# Editing a minibinder against peptide deformylase

The starting design is a 67-residue minibinder modelled against bacterial peptide deformylase. Two helices rest on the target, and the loop between them runs alongside a target strand.

Target sequence: MAILPIRTFPDPVLRNICSKAEPATDFIRKLAGDLLETMYNAPGIGLAAPQVGECVRMVVLDITGSTGDEVPYFLLNPEIVHSEGSISFEEGCLSFPELSVEIDRANTVRVIFQDLEGTPVTLEADGLLAVAIQHELDHLEGRVIMDYASPVRRDLYRRKVRKILAQEA

Starting binder: QLSLEEELEQAFRYFKSSVMLYPRDNKKNKDAKSERIREEAERAYRSQLRRFIERAAKIIERHAEEQ

In silico complex, binder last:
């Protein structure tokens, strides 16, 4: 397993619409391990494949993070088929350093997906796990937390990043 | 090639960027289920903090070996 570079704004890969993941392949198994190791090292509670430059519909999540109780989820080709309620978190994203946005999400979701071997799974999630699922699934459609910020905040963040990149040139 | 301070600051930026906070003053967050969700978010935060501390320790050790 390897630590992969996390892609950050303004990398165009973050806007890609991801293609179907093919379960039970060496590529997917290797990528899954690399995503998990990268997420834990960052550290994060979720990571989507496009954030490491792979435009496939795969995300990894673990809201627990305990070494003795680590329970990672690997979601291939996920689809939210039901959502209800409302909950608000101030969300950060590894691909948007120093950006935090208050976002309203569904409090409860039912998501269908395949595991790494292609077995269909239905998961009912609420609270933080539901928020994390919705956050990561946005990445698979090229949607990012900056999209939920006000136009003024988006412009300020773009200018901030532009200055950083100009200083590094 | 980053200095110790630069590399630690970079690691801290990643840690801060990964956090999801459950604001106490948001009126949508005031019902009875909100306390379970707040505890859940706090546990996730503490776990992420432990991982960040472990990462920072490795960075410090590596730079100390380069003296």
């Amino acid at each position: 397993m390897a630590i992969l570079p996390i892609r950050t704004f303004p990398d165009p890969v973050l806007r890609n619409i991801c293609s179907k993941a093919e379960p039970a392949t060496d590529f997917i198994r290797k990528l899954a391990g690399d995503l998990l190791e990268t997420m834990y090292n960052a550290p994060g509670i979720g990571l989507a494949a496009p954030q490491v430059g792979e435009c496939v519909r795969m995300v990894v999540l673990d809201i627990t993070g305990s070494t003795g109780d680590e329970v990672p989820y690997f979601l291939l080709n996920p689809e939210i088929v039901h959502s209800e309620g409302s909950i608000s978190f101030e969300e950060g994203c590894l691909s948007f350093p120093e950006l935090s946005v208050e976002i309203d999400r569904a409090n409860t979701v039912r998501v269908i997906f395949q595991d790494l071997e292609g077995t269909p799974v239905t998961l009912e999630a609420d609270g933080l796990l539901a928020v994390a699922i919705q956050h990561e699934l946005d990445h698979l459609e090229g949607r990012v937390i900056m999209d939920y910020a006000s136009p003024v905040r988006r412009d300020l963040y773009r200018r901030k990043v532009r200055k950083i990149l100009a200083q590094e040139a | 090639q980053l200095s110790l301070e630069e590399e630690l600051e970079q690691a801290f930026r990643y840690f801060k960027s990964s956090v999801m906070l459950y604001p106490r003053d948001n009126k949508k967050n005031k019902d009875a289920k909100s306390e379970r969700i707040r505890e859940e978010a706090e546990r996730a935060y503490r776990s992420q903090l432990r991982r960040f501390i472990e990462r920072a320790a490795k960075i410090i050790e590596r730079h100390a070996e380069e003296q």

The binder's first helix meets target P43 and L94, its loop follows target I87 to G92, and its second helix reaches target I45, I63 and L128. All structures here are computed, and each edit's effect is inferred from a prediction of the interface, not measured.

Each round edits the parent, the best design so far. Edits carry forward only when a variant beats that parent. Edited residues always belong to the binder.

## Round 1: S17→A and K33→V

Q: S17, in the first helix, hydrogen-bonds to the backbone of target C93 and E98. K33, in the second, has no consistent partner. What do alanine and valine do?

A: The modelled interaction gets weaker. A17 only grazes target G92 and C93, V33 stays uninvolved, and binder V19 loses its backbone bond to target G92. The serine hydroxyl may help position the start of the loop.

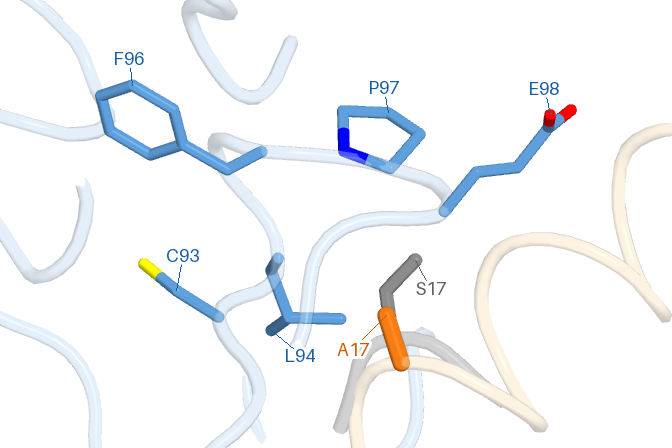
S17→A near target C93, L94 and E98, with the old side chain gray, the new one orange and target residues blue. Throughout, dashed lines are the polar contacts of just the one model drawn; a bond that most other predictions lack is treated as absent in the text.

## Round 2: Q48→D and R55→K

Q: In the second helix, Q48 rests against target I45 and R55 hydrogen-bonds to target A42's backbone. How do aspartate and lysine fare?

A: This pair is expected to hurt. K55 bonds to the backbone of target N41 and A42, but D48 touches target P43 instead of I45, and several loop contacts disappear. A short, charged side chain may suit this largely nonpolar patch poorly.

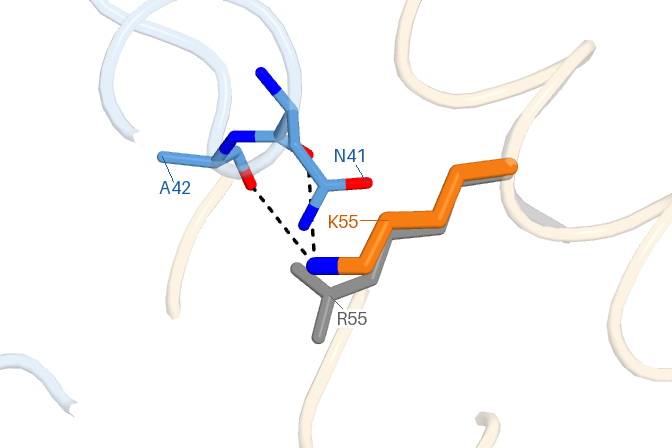
R55→K beside target N41 and A42.

## Round 3: F15→Y and R36→K

Q: F15, in the first helix, lies against target P43. R36, in the second, forms a salt bridge with target D126. Do these conservative edits matter?

A: The variant is predicted to bind much worse. Both new residues keep those contacts, so the local chemistry does not explain the size of the drop. Elsewhere, binder L21 loses its backbone bond to target E90, suggesting a shifted loop.

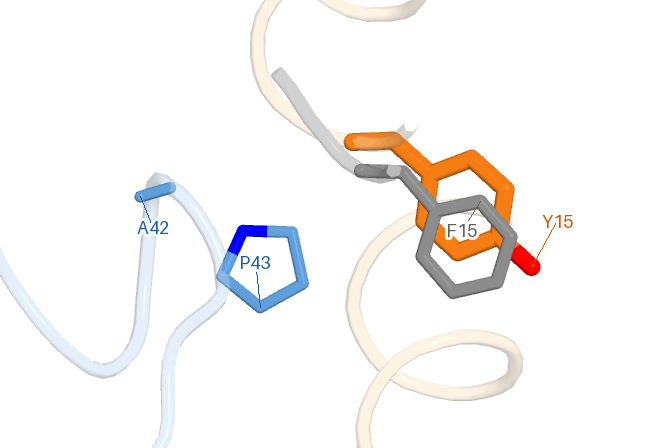
F15→Y beside target A42 and P43.

## Round 4: M20→L and A44→Q

Q: Loop residue M20 nestles against target E91, L128 and H135. A44, in the second helix, just brushes target I45, I63 and L128. What follows from leucine and glutamine?

A: The modelled interaction gets far weaker. Q44 bonds to target I63's backbone, but L20 only skims target E90 to G92. Branched leucine may lack methionine's reach, and glutamine may crowd the helix against the target.

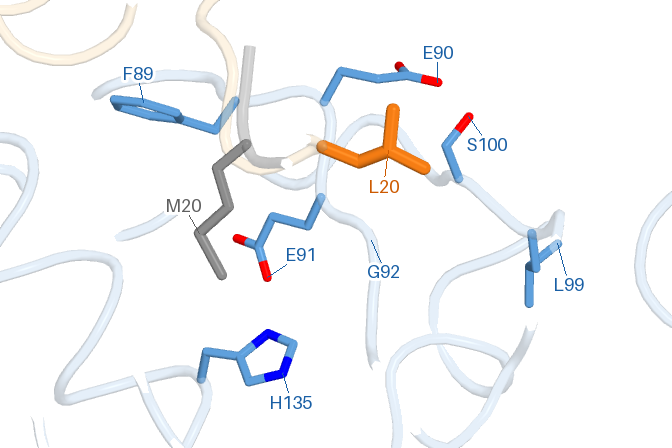
M20→L among target F89, E90, E91, G92 and H135.

## Round 5: M20→E and N26→R

Q: M20 contacts target E91, L128 and H135, while N26, further along the loop, hydrogen-bonds to target S88 and E102. What if both become charged?

A: Predicted binding is much worse, and the model cannot place the binder reliably. Glutamate near target E91 could be repelled, and arginine may be too long to reproduce asparagine's bonds.

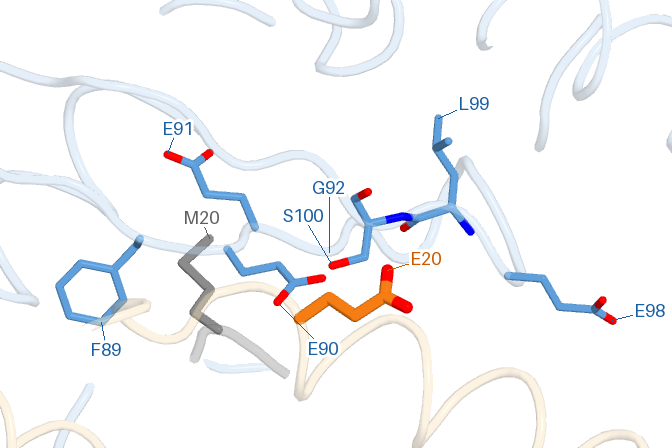
M20→E near target E90, E91 and E98, with the variant overlaid on the parent's pose.

## Round 6: Y22→M and K27→A

Q: In the loop, Y22 lies against target I87 and F89, and K27 has no regular contact. How do methionine and alanine compare?

A: The modelled interaction gets stronger, and this variant becomes the parent. M22 keeps both partners and A27 remains free. Binder P23 gains target E102, while binder M20 loses target L128. Flexible methionine may fit the hydrophobic strand surface more easily, though the alanine could also contribute.

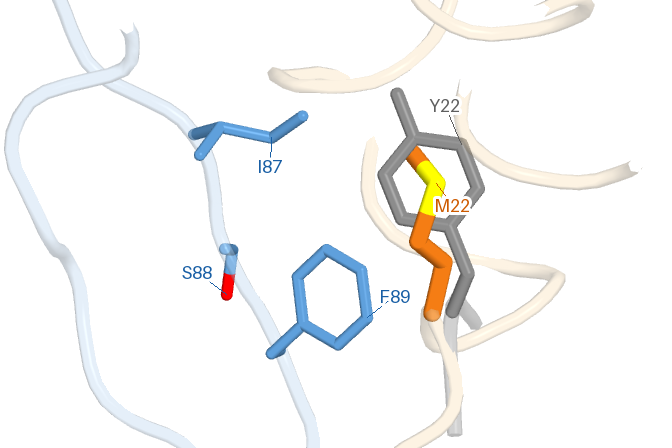
Y22→M beside target I87, S88 and F89.

## Round 7: A41→N and Q48→M

Q: In the second helix, A41 meets target F89 and Q48 meets target I45. What happens with asparagine and methionine?

A: The edits are expected to hurt. N41 still touches target F89, and M48 spreads across target P43, G44 and I45. However, binder M22 loses target I87 and binder F52 loses target P43. Either replacement may nudge the helix out of position.

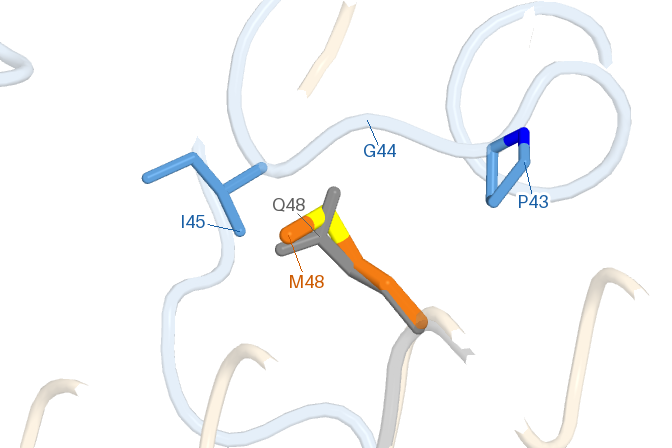
Q48→M beside target P43, G44 and I45.

## Round 8: V19→I and R51→Y

Q: Loop residue V19 makes a backbone bond with target G92. R51, in the second helix, touches target Y40 and P43 and forms a salt bridge with target E70. Can isoleucine and tyrosine stand in?

A: This design is predicted to bind far worse, with no dependable placement on the target. Tyrosine cannot supply the salt bridge, a plausible cause, although extra bulk at position 19 may also interfere.

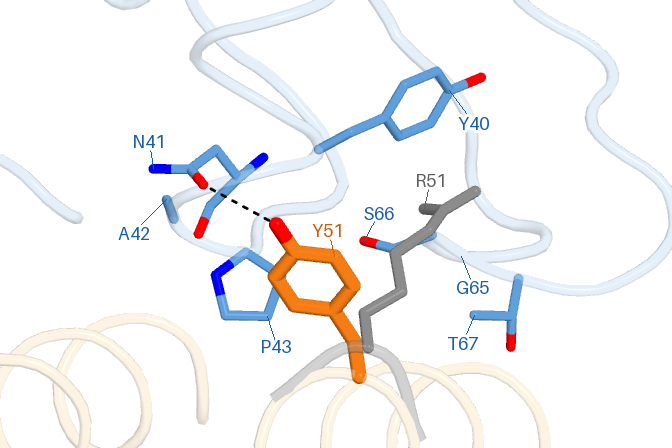
R51→Y near target Y40, P43 and G65.

## Round 9: L21→M and R36→N

Q: L21, in the loop, bonds through its backbone to target E90. R36, in the second helix, pairs with target D126. What do methionine and asparagine bring?

A: They bring a weaker modelled interaction. M21 keeps the bond and reaches target I45, E91 and H135, but N36 has no lasting partner. Binder S17 and V19 lose their backbone bonds to target C93 and G92. The loop seems to slide, perhaps to accommodate methionine.

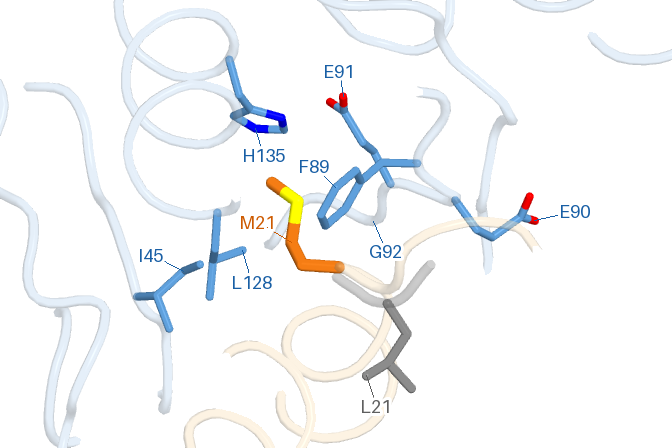
L21→M among target I45, E90, E91 and H135.

## Round 10: N29→G and A44→L

Q: Loop residue N29 hydrogen-bonds to target S88's backbone. A44, in the second helix, lightly touches target I45, I63, T64 and L128. How do glycine and leucine fare?

A: They are expected to hurt badly, and the binder's position becomes uncertain. Glycine removes a bonding side chain and probably loosens the loop, while leucine may not fit where alanine sits.

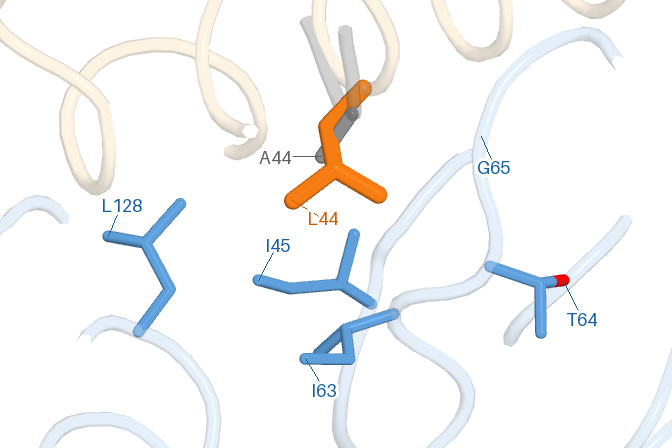
A44→L near target I45, I63, T64 and L128.

## Round 11: F15→E and S18→G

Q: In the first helix, F15 covers target P43, while S18 bonds to that proline's backbone and touches target L94. What follows from glutamate and glycine?

A: The modelled interaction weakens sharply. E15 finds no stable contact, G18 only skims the surface, and binder M22 leaves target I87 and F89. Losing both the ring and the hydroxyl probably loosens the hold around target P43.

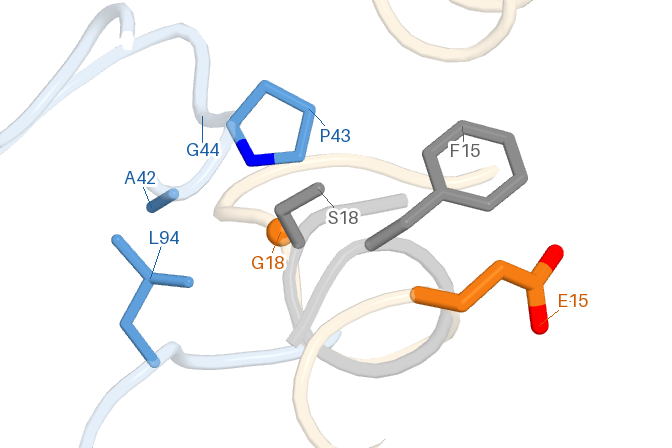
S18→G and F15→E near target A42, P43, G44 and L94.

## Round 12: V19→R and A44→Y

Q: Loop residue V19 bonds to target G92, and helical A44 sits lightly against target I45, I63, T64 and L128. What do larger side chains do?

A: The variant is predicted to bind much worse. R19 keeps the backbone bond, and Y44 bonds to the backbone of target G44 and I45. Yet binder S18, Q48 and F52 lose target L94, I45 and P43, respectively. As with glutamine and leucine, bulk at position 44 may displace the helix, though arginine could share the blame.

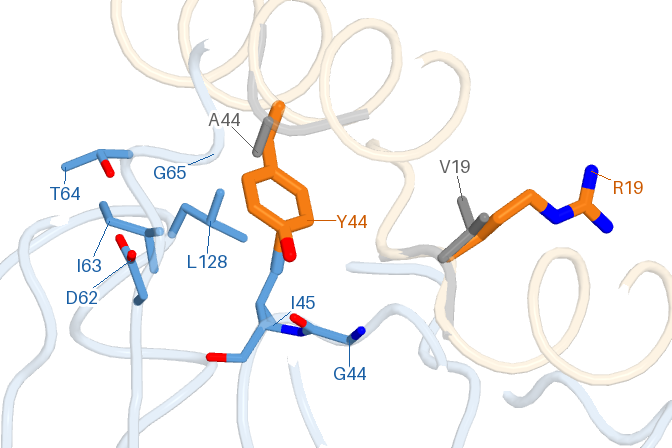
A44→Y and V19→R, with target G44, I45, I63, G65 and L128.

## Round 13: E40→W and R50→Q

Q: In the second helix, E40 touches target L128 and bonds to its backbone, while R50 hydrogen-bonds to target S66. How do tryptophan and glutamine compare?

A: A large loss of binding is predicted, and no trustworthy arrangement emerges. Tryptophan may be too bulky to keep the backbone bond, and glutamine may fall short of target S66.

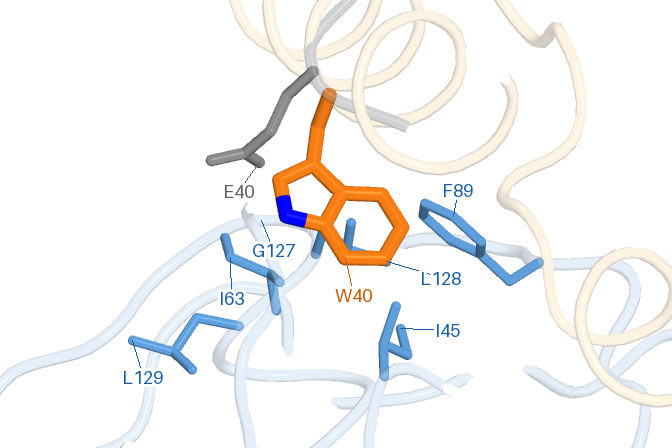
E40→W near target I63, F89 and L128, with the variant superimposed on the parent's pose.

## Round 14: Y14→Q and E40→Q

Q: Y14, in the first helix, contacts target I6 and L94. E40, in the second, rests against and bonds to target L128. What if both become glutamine?

A: The change is expected to help, and this variant becomes the parent. Q14 touches target A42. Q40 keeps the backbone bond and adds target I63, while binder Q48 gains a bond to target P43's backbone. A neutral amide may suit the hydrophobic surroundings of position 40 better than a charge, but neither edit is tested alone.

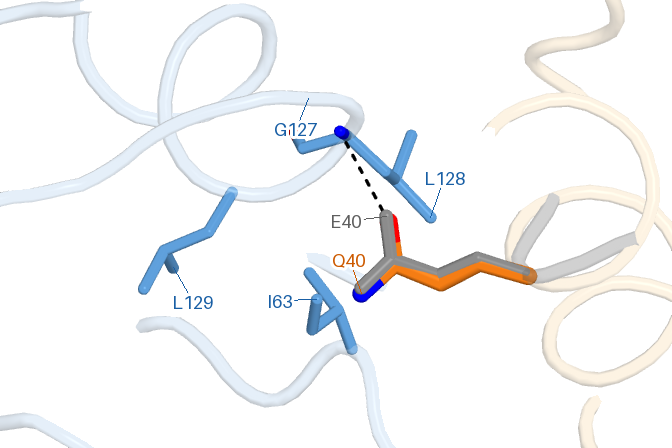
E40→Q beside target I63, G127 and L128.

## Round 15: L21→W and Q48→M

Q: Loop residue L21 bonds to target E90's backbone. Q48, in the second helix, touches target I45 and bonds to target P43. What do tryptophan and methionine do?

A: The modelled interaction gets weaker. W21 reaches target V131, A132 and H135 and bonds to target G92 instead of E90. M48 lies along target P43 to I45 but cannot make glutamine's bond. Binder S17 loses its bond to target C93, so, as with methionine at position 21, the new contacts may come at the cost of the loop's alignment.

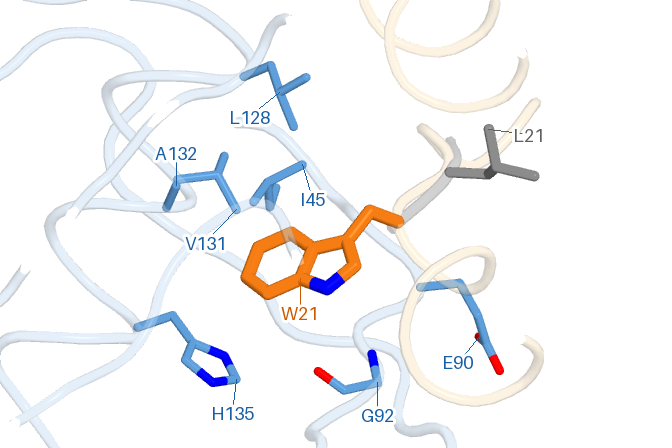
L21→W among target I45, G92, V131, A132 and H135.

## Round 16: S18→L and R51→Q

Q: S18, in the first helix, bonds to target P43 and touches target L94. R51, in the second, meets target Y40 and P43 and pairs with target E70. How do leucine and glutamine fare?

A: Binding is predicted to be far worse, and the model settles on no convincing complex. Leucine lacks the hydroxyl and glutamine lacks the charge. Both losses echo earlier edits at these positions, and either could be responsible.

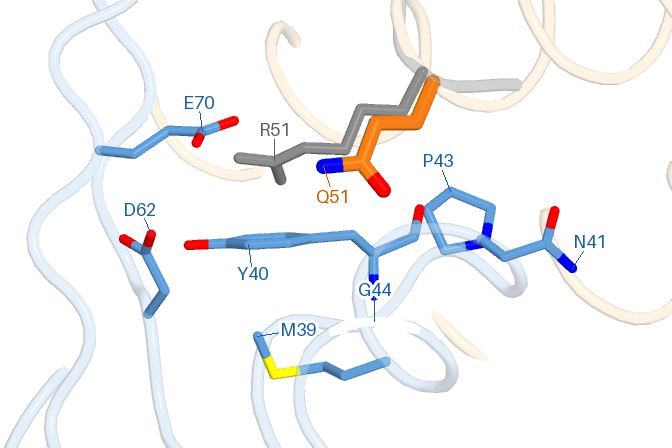
R51→Q near target Y40, P43 and E70, with the variant laid over the parent's pose.

## What this target wants from a binder

The best design comes from round 14 and carries Y14→Q, Y22→M, K27→A and E40→Q. It is predicted to bind better than the start, with a confidently modelled interface.

Final binder: QLSLEEELEQAFRQFKSSVMLMPRDNAKNKDAKSERIREQAERAYRSQLRRFIERAAKIIERHAEEQ

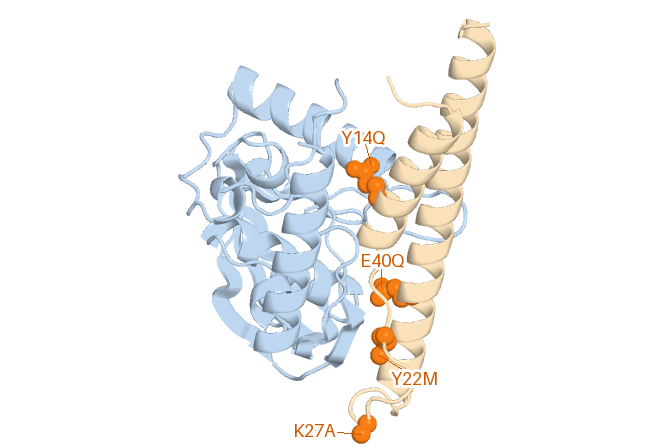
The final complex, with the target pale blue, the binder pale orange and side chains that differ from the start as orange spheres.

Because edits come in pairs, preferences at single positions are inferences. The predictions favor keeping the backbone bonds from binder S17, V19 and L21 to target C93, G92 and E90. Along the loop, they favor methionine at 20 near target H135, leucine at 21, and methionine at 22 against target I87 and F89. The amides of binder N26 and N29 bond to target S88.

Around target P43, the predictions favor phenylalanine at binder position 15, a small hydroxyl at 18, glutamine at 48, and arginine at 51 to reach target E70. The second helix does best with glutamine at 40 beside target L128 and small alanines at 41 and 44.

They disfavor bulk at binder positions 19, 40 and 44, a negative charge at 15 or 20, and removing the polar groups at 17, 18 and 29. Above all, they argue against adding local contacts at the expense of the loop's backbone pairing or the seating of the helices.